Scientist: A tyrosine sits among the helical residues of this site, on a DUF4154 domain-containing protein from Burkholderiaceae.

The target sequence is: MMWMRRCIALSLCTAGSVAAWHAHAQTDLRKLESAYIFNFTQFTQWPADRMRNGELRVCASAHSSLRDALAALDGRAVGARVWRFTSLAEKRFADCDVLALDDGDNTNAEVRDALASDDALLVIAGVGASAPGEPVVLLIAQDDHLRFDINNTEALRRKLVLSSKLLRLARRLK

The starting nanobody is: DVQLVESGGGLVQPGGSLRLSCAASESLSSIDLMAWYRQGPGEQRELVAVILDPDIIVYADSVKGRFTISRDNAKNMVYLLMSNLRPEDTAVYYCNRQMSGPWGQGTQVTVSS

Predicted structure:
């Protein structure tokens, strides 16, 4: 009884500290992922008929852990277009140029449909994401580095052309 | 590939300032994601700051408001301006490109009275 009460109190204090520390570290990781995603869009070429109102539409699910970090880039220039974040709850994936996935998206039917489509959609799986299909880019936390894999076969299937400079930096390329 | 040489470390009192420099052997471009890391005694190497271009900057929370990362692509330089230094900032500081490749020798920063 006394041991369990002490353990519960210590666990609650430790859990509070761990939860705050974990949320803090996750926020920094999400900012870093958003910087990588921004970089990928600078080196990706979409088909000409995807130029809509001069916007690059960047989408994530309504509950994505990447939401705040992606939205913080709103208004930045990406070539001739302007970065515009929106939620999938507000728009369907057919209206997106970029779809960023997190670990909550593996059971999302709209995400499954997006992965099955051949739309010119740059699908990027964030760190820890599990997708019901093949993304174009997979972000990986490895030791003290952030790396990425590229499925260039999938990019070409979607009519996306990734710069050779970007392809050379991939950990794995297929 | 690109060689990076860190400099500007030294011994400084708490509350002091230092400016670290990172010289790149080749031209830096907007695609080059540049970062500073540090490794304290007996610690794992940790990310301090990232800069992708002048407008995309990420800091570790432990240094936010005290450290400033910047770059000068014309000079092939990346900088870390450290202010209000604390004993826990004592570490070897490393510059890195694309968060990959081999680590350089780094530059030692020691904050001690």
């Amino acid at each position: 009884m006394m041991w369990m009460r002490r353990c519960i109190a210590l666990s609650l204090c430790t859990a509070g500290s761990v939860a705050a520390w974990h949320a803090h570290a996750q926020t920094d990781l999400r900012k870093l992922e958003s910087a990588y995603i921004f970089n990928f869009t600078q080196f990706t070429q979409w088909p000409a008929d995807r130029m809509r109102n001069g916007e690059l539409r960047v989408c994530a699910s309504a509950h994505s852990s990447l939401r705040d970090a992606l939205a913080a880039l709103d208004g930045r220039a990406v070539g001739a277009r302007v970065w515009r974040f929106t939620s999938l709850a507000e728009k369907r994936f057919a209206d997106c140029d970029v779809l960023a996935l997190d670990d909550g998206d593996n059971t999302n039917a709209e995400v499954r449909d997006a992965l099955a489509s051949d739309d010119a959609l740059l699908v990027i799986a964030g760190v820890g994401a599990s997708a019901p299909g093949e993304p174009v880019v997979l972000l990986i936390a490895q030791d003290d580095h952030l790396r990425f894999d590229i499925n260039n076969t999938e990019a070409l299937r979607r009519k996306l052309v990734l710069s050779s400079k970007l392809l050379r930096l991939a950990r794995r390329l297929k | 590939d690109v060689q990076l040489v860190e400099s500007g470390g030294g011994l400084v009192q708490p509350g002091g300032s230092l400016r670290l420099s990172c010289a790149a052997s080749e031209s830096l471009s907007s695609i080059d994601l540049m970062a500073w890391y540090r490794q304290g005694p007996g610690e794992q190497r940790e990310l301090v700051a990232v800069i992708l271009d002048p407008d995309i900057i990420v800091y570790a929370d432990s240094v936010k408001g005290r450290f400033t990362i910047s770059r000068d692509n014309a000079k092939n330089m990346v900088y870390l301006l450290m202010s209000n230094l604390r004993p826990e900032d004592t570490a070897v500081y490393y510059c890195n490109r694309q968060m990959s490749g081999p680590w350089g020798q780094g530059t030692q920063v020691t904050v001690s009275s």

Colleague: That tyrosine is the target's Y36. Numbering runs sequentially along each chain, not by an antibody scheme. Every structure and outcome here is computed, and none is measured.

Scientist: Take S29D/I56A. The binder's S29, in CDR1, grazes target K165, while I56, in CDR2, rests on target A35 and F38. Does the pair strengthen or weaken the complex?

Colleague: It is predicted to weaken it, so the start remains our working design. The mutant has no reliable modelled placement. Alanine may give up useful packing, but neither swap can be blamed alone.

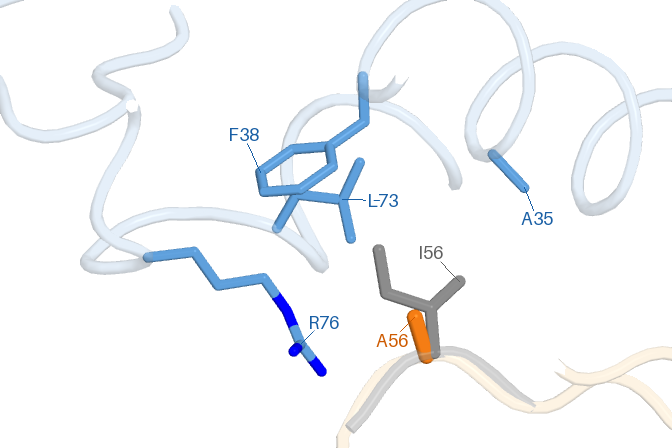
I56A is overlaid on the earlier pose, with the old side chain gray, the new one orange, and target A35, F38, L73 and R76 blue. The close-ups each come from a single predicted structure, whose polar contacts are dashed; the text goes by what most predictions agree on, which may be fewer bonds.

Scientist: In CDR2, L52 lies against target A35 and N39. If the working design acquires L52V, which way does binding move?

Colleague: Sharply upward in the prediction, and the swap is kept. Valine still meets N39. Binder Q98 gains contact with target Y36, while binder I56 leaves A35. The shorter side chain probably lets the surfaces settle together better.

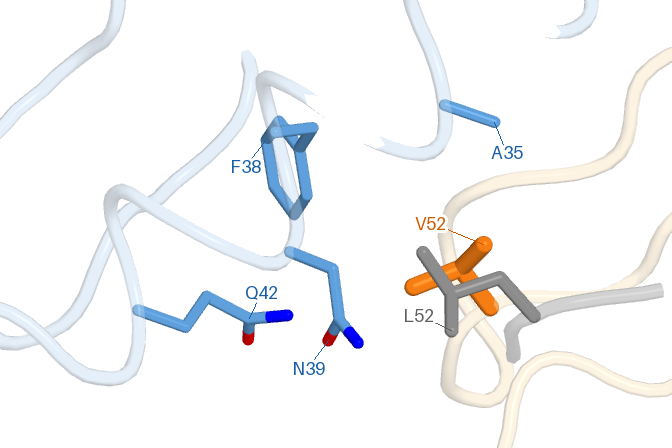
L52V is shown with target A35, F38, N39 and Q42.

Scientist: CDR1's L33 now touches target A35, Y36 and N39. Is L33Y better, worse or the same?

Colleague: Far worse, as modelled, so leucine stays. No dependable pose emerges, leaving only the guess that a rigid aromatic ring is too bulky against this helix.

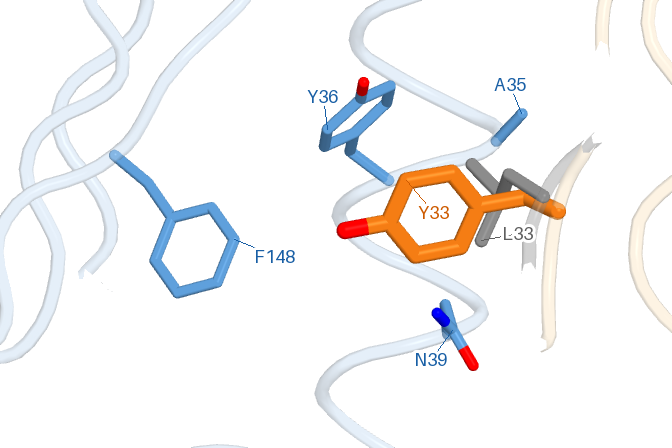
L33Y is shown with target A35, Y36, N39 and F148.

Scientist: The binder's I31 nestles against target F43, K165, L166 and L169, with a backbone hydrogen bond to N39. Does I31L strengthen or weaken the complex?

Colleague: It greatly weakens predicted binding and is dropped. Leucine keeps those packing partners but loses the hydrogen bond. Isoleucine branches right beside the backbone, which may hold the loop in position for that bond.

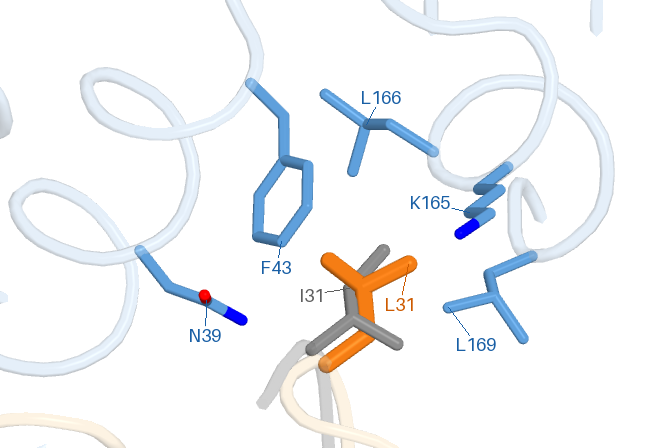
I31L appears beside target N39, F43, K165, L166 and L169.

Scientist: In CDR2, I56 now contacts target F38, L73 and R76, and V58 touches target K31. With I56V/V58F, where does binding go?

Colleague: Upward, by prediction, and both join the working design. V56 retains F38 and R76, while F58 spreads across target K31, S34, A35 and L73. Binder V50 also gains A35, and binder V52 gains F38. The ring plausibly covers surface that valine cannot reach, though the swaps share the credit.

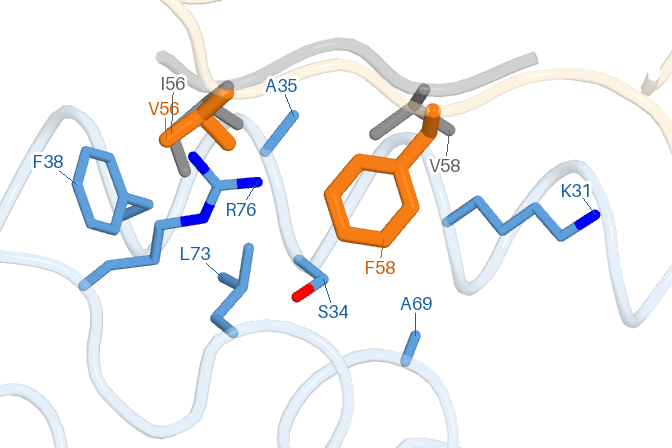
I56V/V58F is shown with target K31, S34, A35, F38, L73 and R76.

Scientist: Binder L33 now leans on target A35 and Y36. Is L33M better, worse or the same?

Colleague: About the same computationally, so we keep leucine. Methionine holds both contacts and adds target N39. Binder D61 gains a backbone hydrogen bond to target D28, but their negative charges also draw close. A flexible, greasy chain seems an adequate substitute.

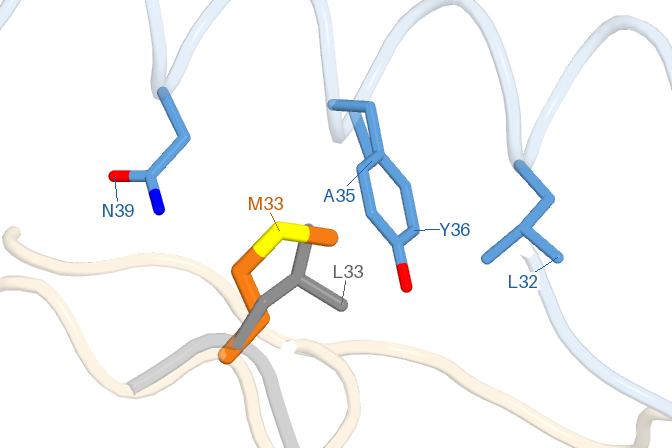
L33M appears beside target L32, A35, Y36 and N39.

Scientist: Binder D55 only brushes target R76, whereas M99, in CDR3, lies against target Y36, F40, F148 and L169. Does D55S/M99I strengthen or weaken the complex?

Colleague: It weakens the modelled complex, and neither is kept. Serine finds no lasting partner. Isoleucine retains F148 and L169 and gains a backbone hydrogen bond to target R147, but leaves Y36 and F40. Despite new contacts with target H145, hydrogen bonds from binder Y37 and Q98 disappear. Losing methionine's reach may be the cost, but the pair leaves that unsettled.

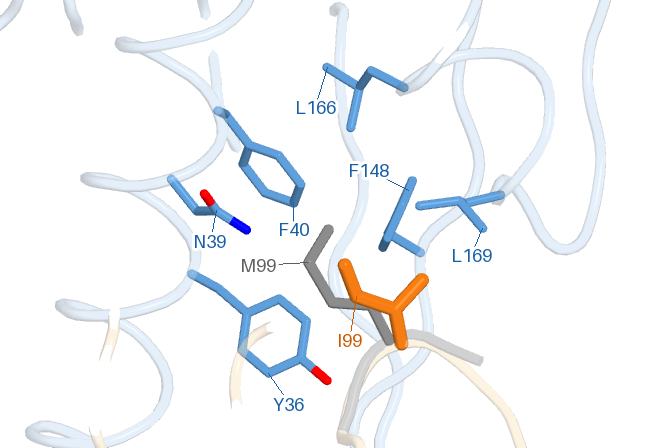
M99I is shown with target Y36, F40, F148 and L169.

Scientist: Binder F58 covers target K31, S34, A35 and L73. If it becomes methionine, F58M, which way does binding move?

Colleague: Downward, the prediction says, so phenylalanine stays. Methionine reaches K31 and L73 but misses S34 and A35, suggesting that this patch suits a broad ring.

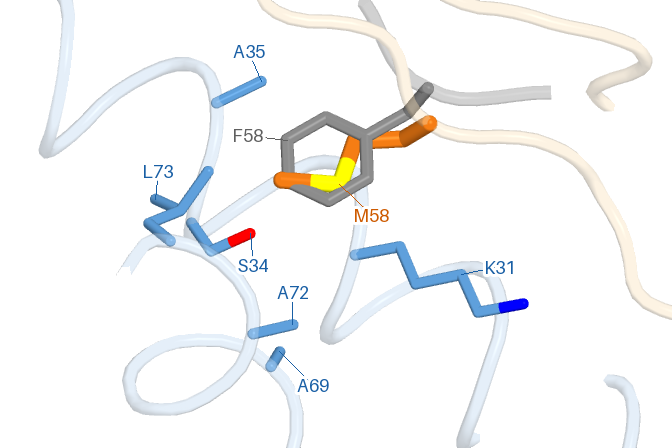
F58M appears beside target K31, S34, A35 and L73.

Scientist: Binder L33 touches target A35 and Y36, and binder V52 touches target A35, F38 and N39. Is the L33V/V52I mutant better, worse or the same?

Colleague: Predicted to be far worse, and both are discarded. V33 trades A35 for N39, while I52 keeps valine's partners. Binder V50 loses A35, Q98 loses a hydrogen bond to Y36, and M99 loses target F40. Either swap could be shifting the binder against the helix.

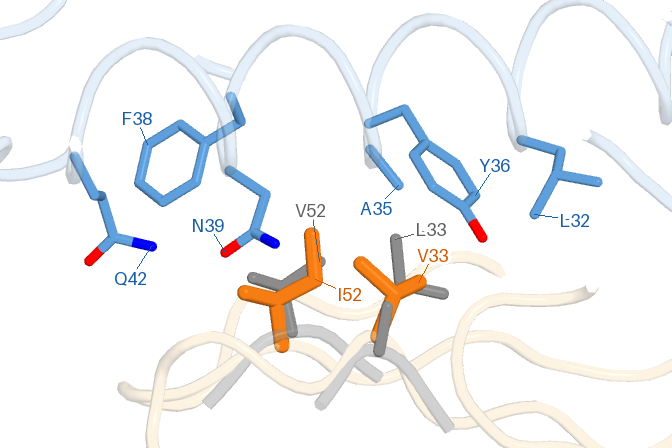
L33V/V52I is shown with target A35, Y36, F38 and N39.

Scientist: CDR3's Q98 rests on target L32 and Y36, with side-chain and backbone hydrogen bonds to that tyrosine. Does Q98F strengthen or weaken the complex?

Colleague: It weakens it severely in the model, so glutamine remains. The ring contacts target Y36, F148 and L169 and the backbone bond survives, but phenylalanine cannot replace the amide's hydrogen bond. CDR2 also loses contacts. Extra hydrophobic surface apparently fails to compensate.

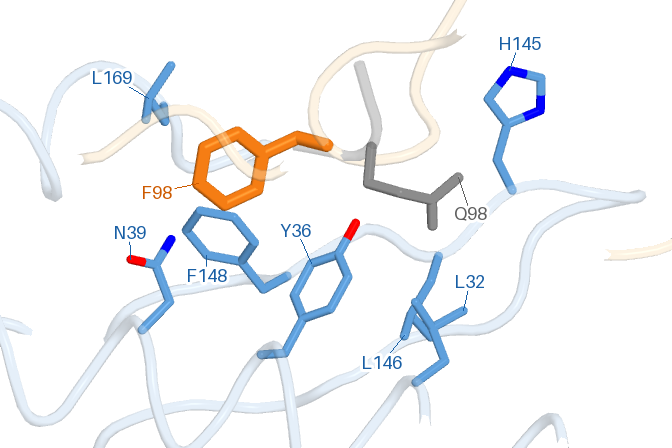
Q98F appears beside target L32, Y36, F148 and L169.

Scientist: Suppose the working design takes V52I alone, where valine meets target A35, F38 and N39. Where does binding go?

Colleague: Steeply downward, as computed, so valine stays. Isoleucine keeps the same neighbours, but binder V50, V56 and M99 lose target A35, R76 and L169, respectively. Since leucine also trails valine, space here is probably tight. This swap could account for the L33V/V52I result, leaving the effect of L33V unknown.

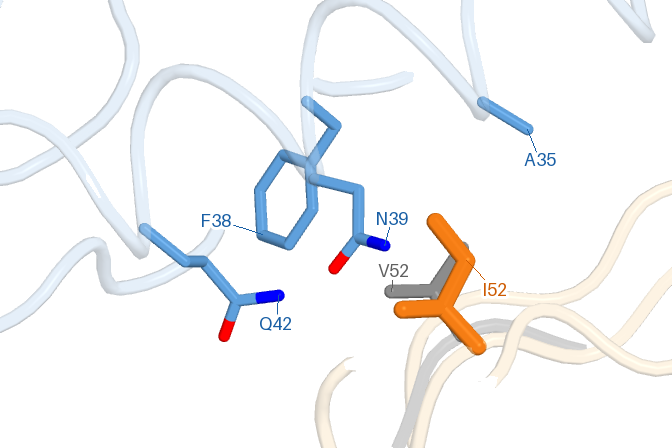
V52I is shown with target A35, F38, N39 and Q42.

Scientist: Binder I31 still has its backbone bond to target N39 and its packing against F43, K165, L166 and L169. Is I31T better, worse or the same?

Colleague: Worse in the prediction, and it is not adopted. Threonine keeps the bond and F43 but loses the rest. It branches like isoleucine, which may explain why it suffers less than leucine, yet seems too small and polar to cover this patch.

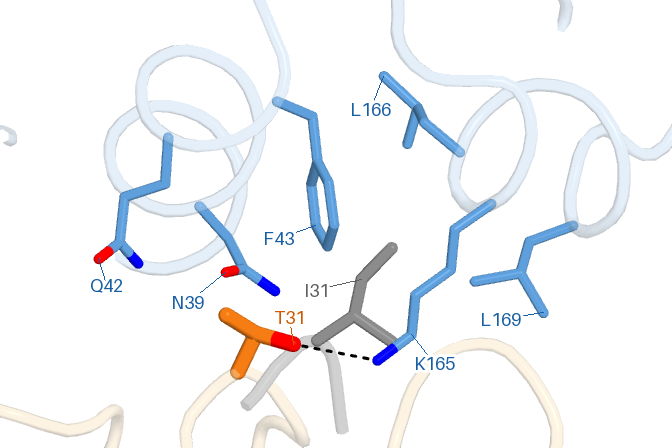
I31T appears beside target N39, F43, K165, L166 and L169.

Scientist: Binder D55 makes only glancing contact with target R76. Does D55T strengthen or weaken the complex?

Colleague: Neither, as modelled, so aspartate stays. Threonine makes a backbone hydrogen bond to R76, and target N39 gains binder M99 while losing V52. The negative charge appears dispensable here.

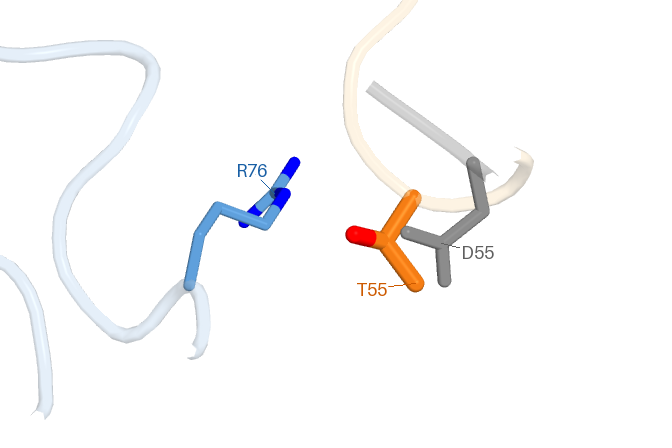
D55T is shown with target R76.

Scientist: Binder V56 sits against target F38 and R76. With V56Q, which way does binding move?

Colleague: A long way down, by prediction, so we retain valine. Glutamine touches both, but binder V50 loses target A35 and binder V52 loses F38. A longer, polar chain probably unsettles the neighbouring hydrophobic packing.

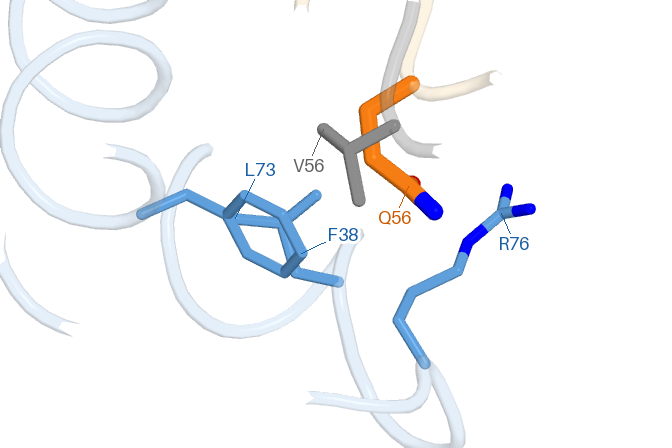
V56Q appears beside target F38, L73 and R76.

Scientist: CDR2's D53 just skims target Q42. Is D53N better, worse or the same?

Colleague: Predicted to be better, and it enters the working design. Asparagine only grazes target F38 and Q42. Binder W103 gains target H145, while binder V52 loses N39. These contacts don't clearly explain the gain, though a neutral group may be easier to shield from water.

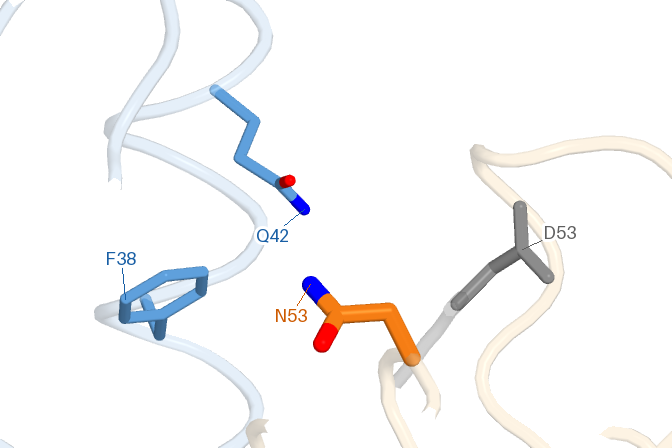
D53N is shown with target F38 and Q42.

Scientist: Which design comes out best overall?

Colleague: The one carrying L52V/D53N/I56V/V58F. It is predicted to bind far better than the start, with a confidently modelled interface.

Its sequence is: DVQLVESGGGLVQPGGSLRLSCAASESLSSIDLMAWYRQGPGEQRELVAVIVNPDVIFYADSVKGRFTISRDNAKNMVYLLMSNLRPEDTAVYYCNRQMSGPWGQGTQVTVSS

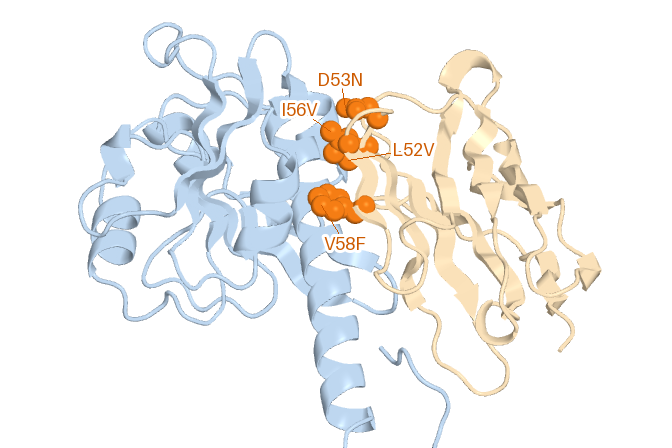
The whole final complex shows the target in pale blue and the binder in pale orange, with side chains that differ from the start as orange spheres.

Scientist: So what does this target want from a binder?

Colleague: The predictions favor closely sized hydrophobic side chains along the target helix bearing A35, Y36 and F38. In CDR2, that means compact valines at 52 and 56 and a broad ring at 58. Neutral asparagine is preferred to aspartate at 53, while 55 accepts aspartate or threonine. In CDR1, isoleucine at 31 combines a backbone bond with packing around target F43 and L166, and 33 takes leucine or methionine.

In CDR3, they favor glutamine at 98, hydrogen bonding to target Y36, and, less certainly, a long methionine at 99. The final model also pairs binder E43, R45 and D61 with target R5, D144 and K31 in salt bridges, though no mutant tests these.

They argue against extra bulk at binder position 52, tyrosine at 33, phenylalanine at 98, glutamine at 56, and leucine or threonine at 31. Even a conservative swap that keeps its own packing partners can lower predicted binding, so check the hydrogen bonds and neighbouring contacts too.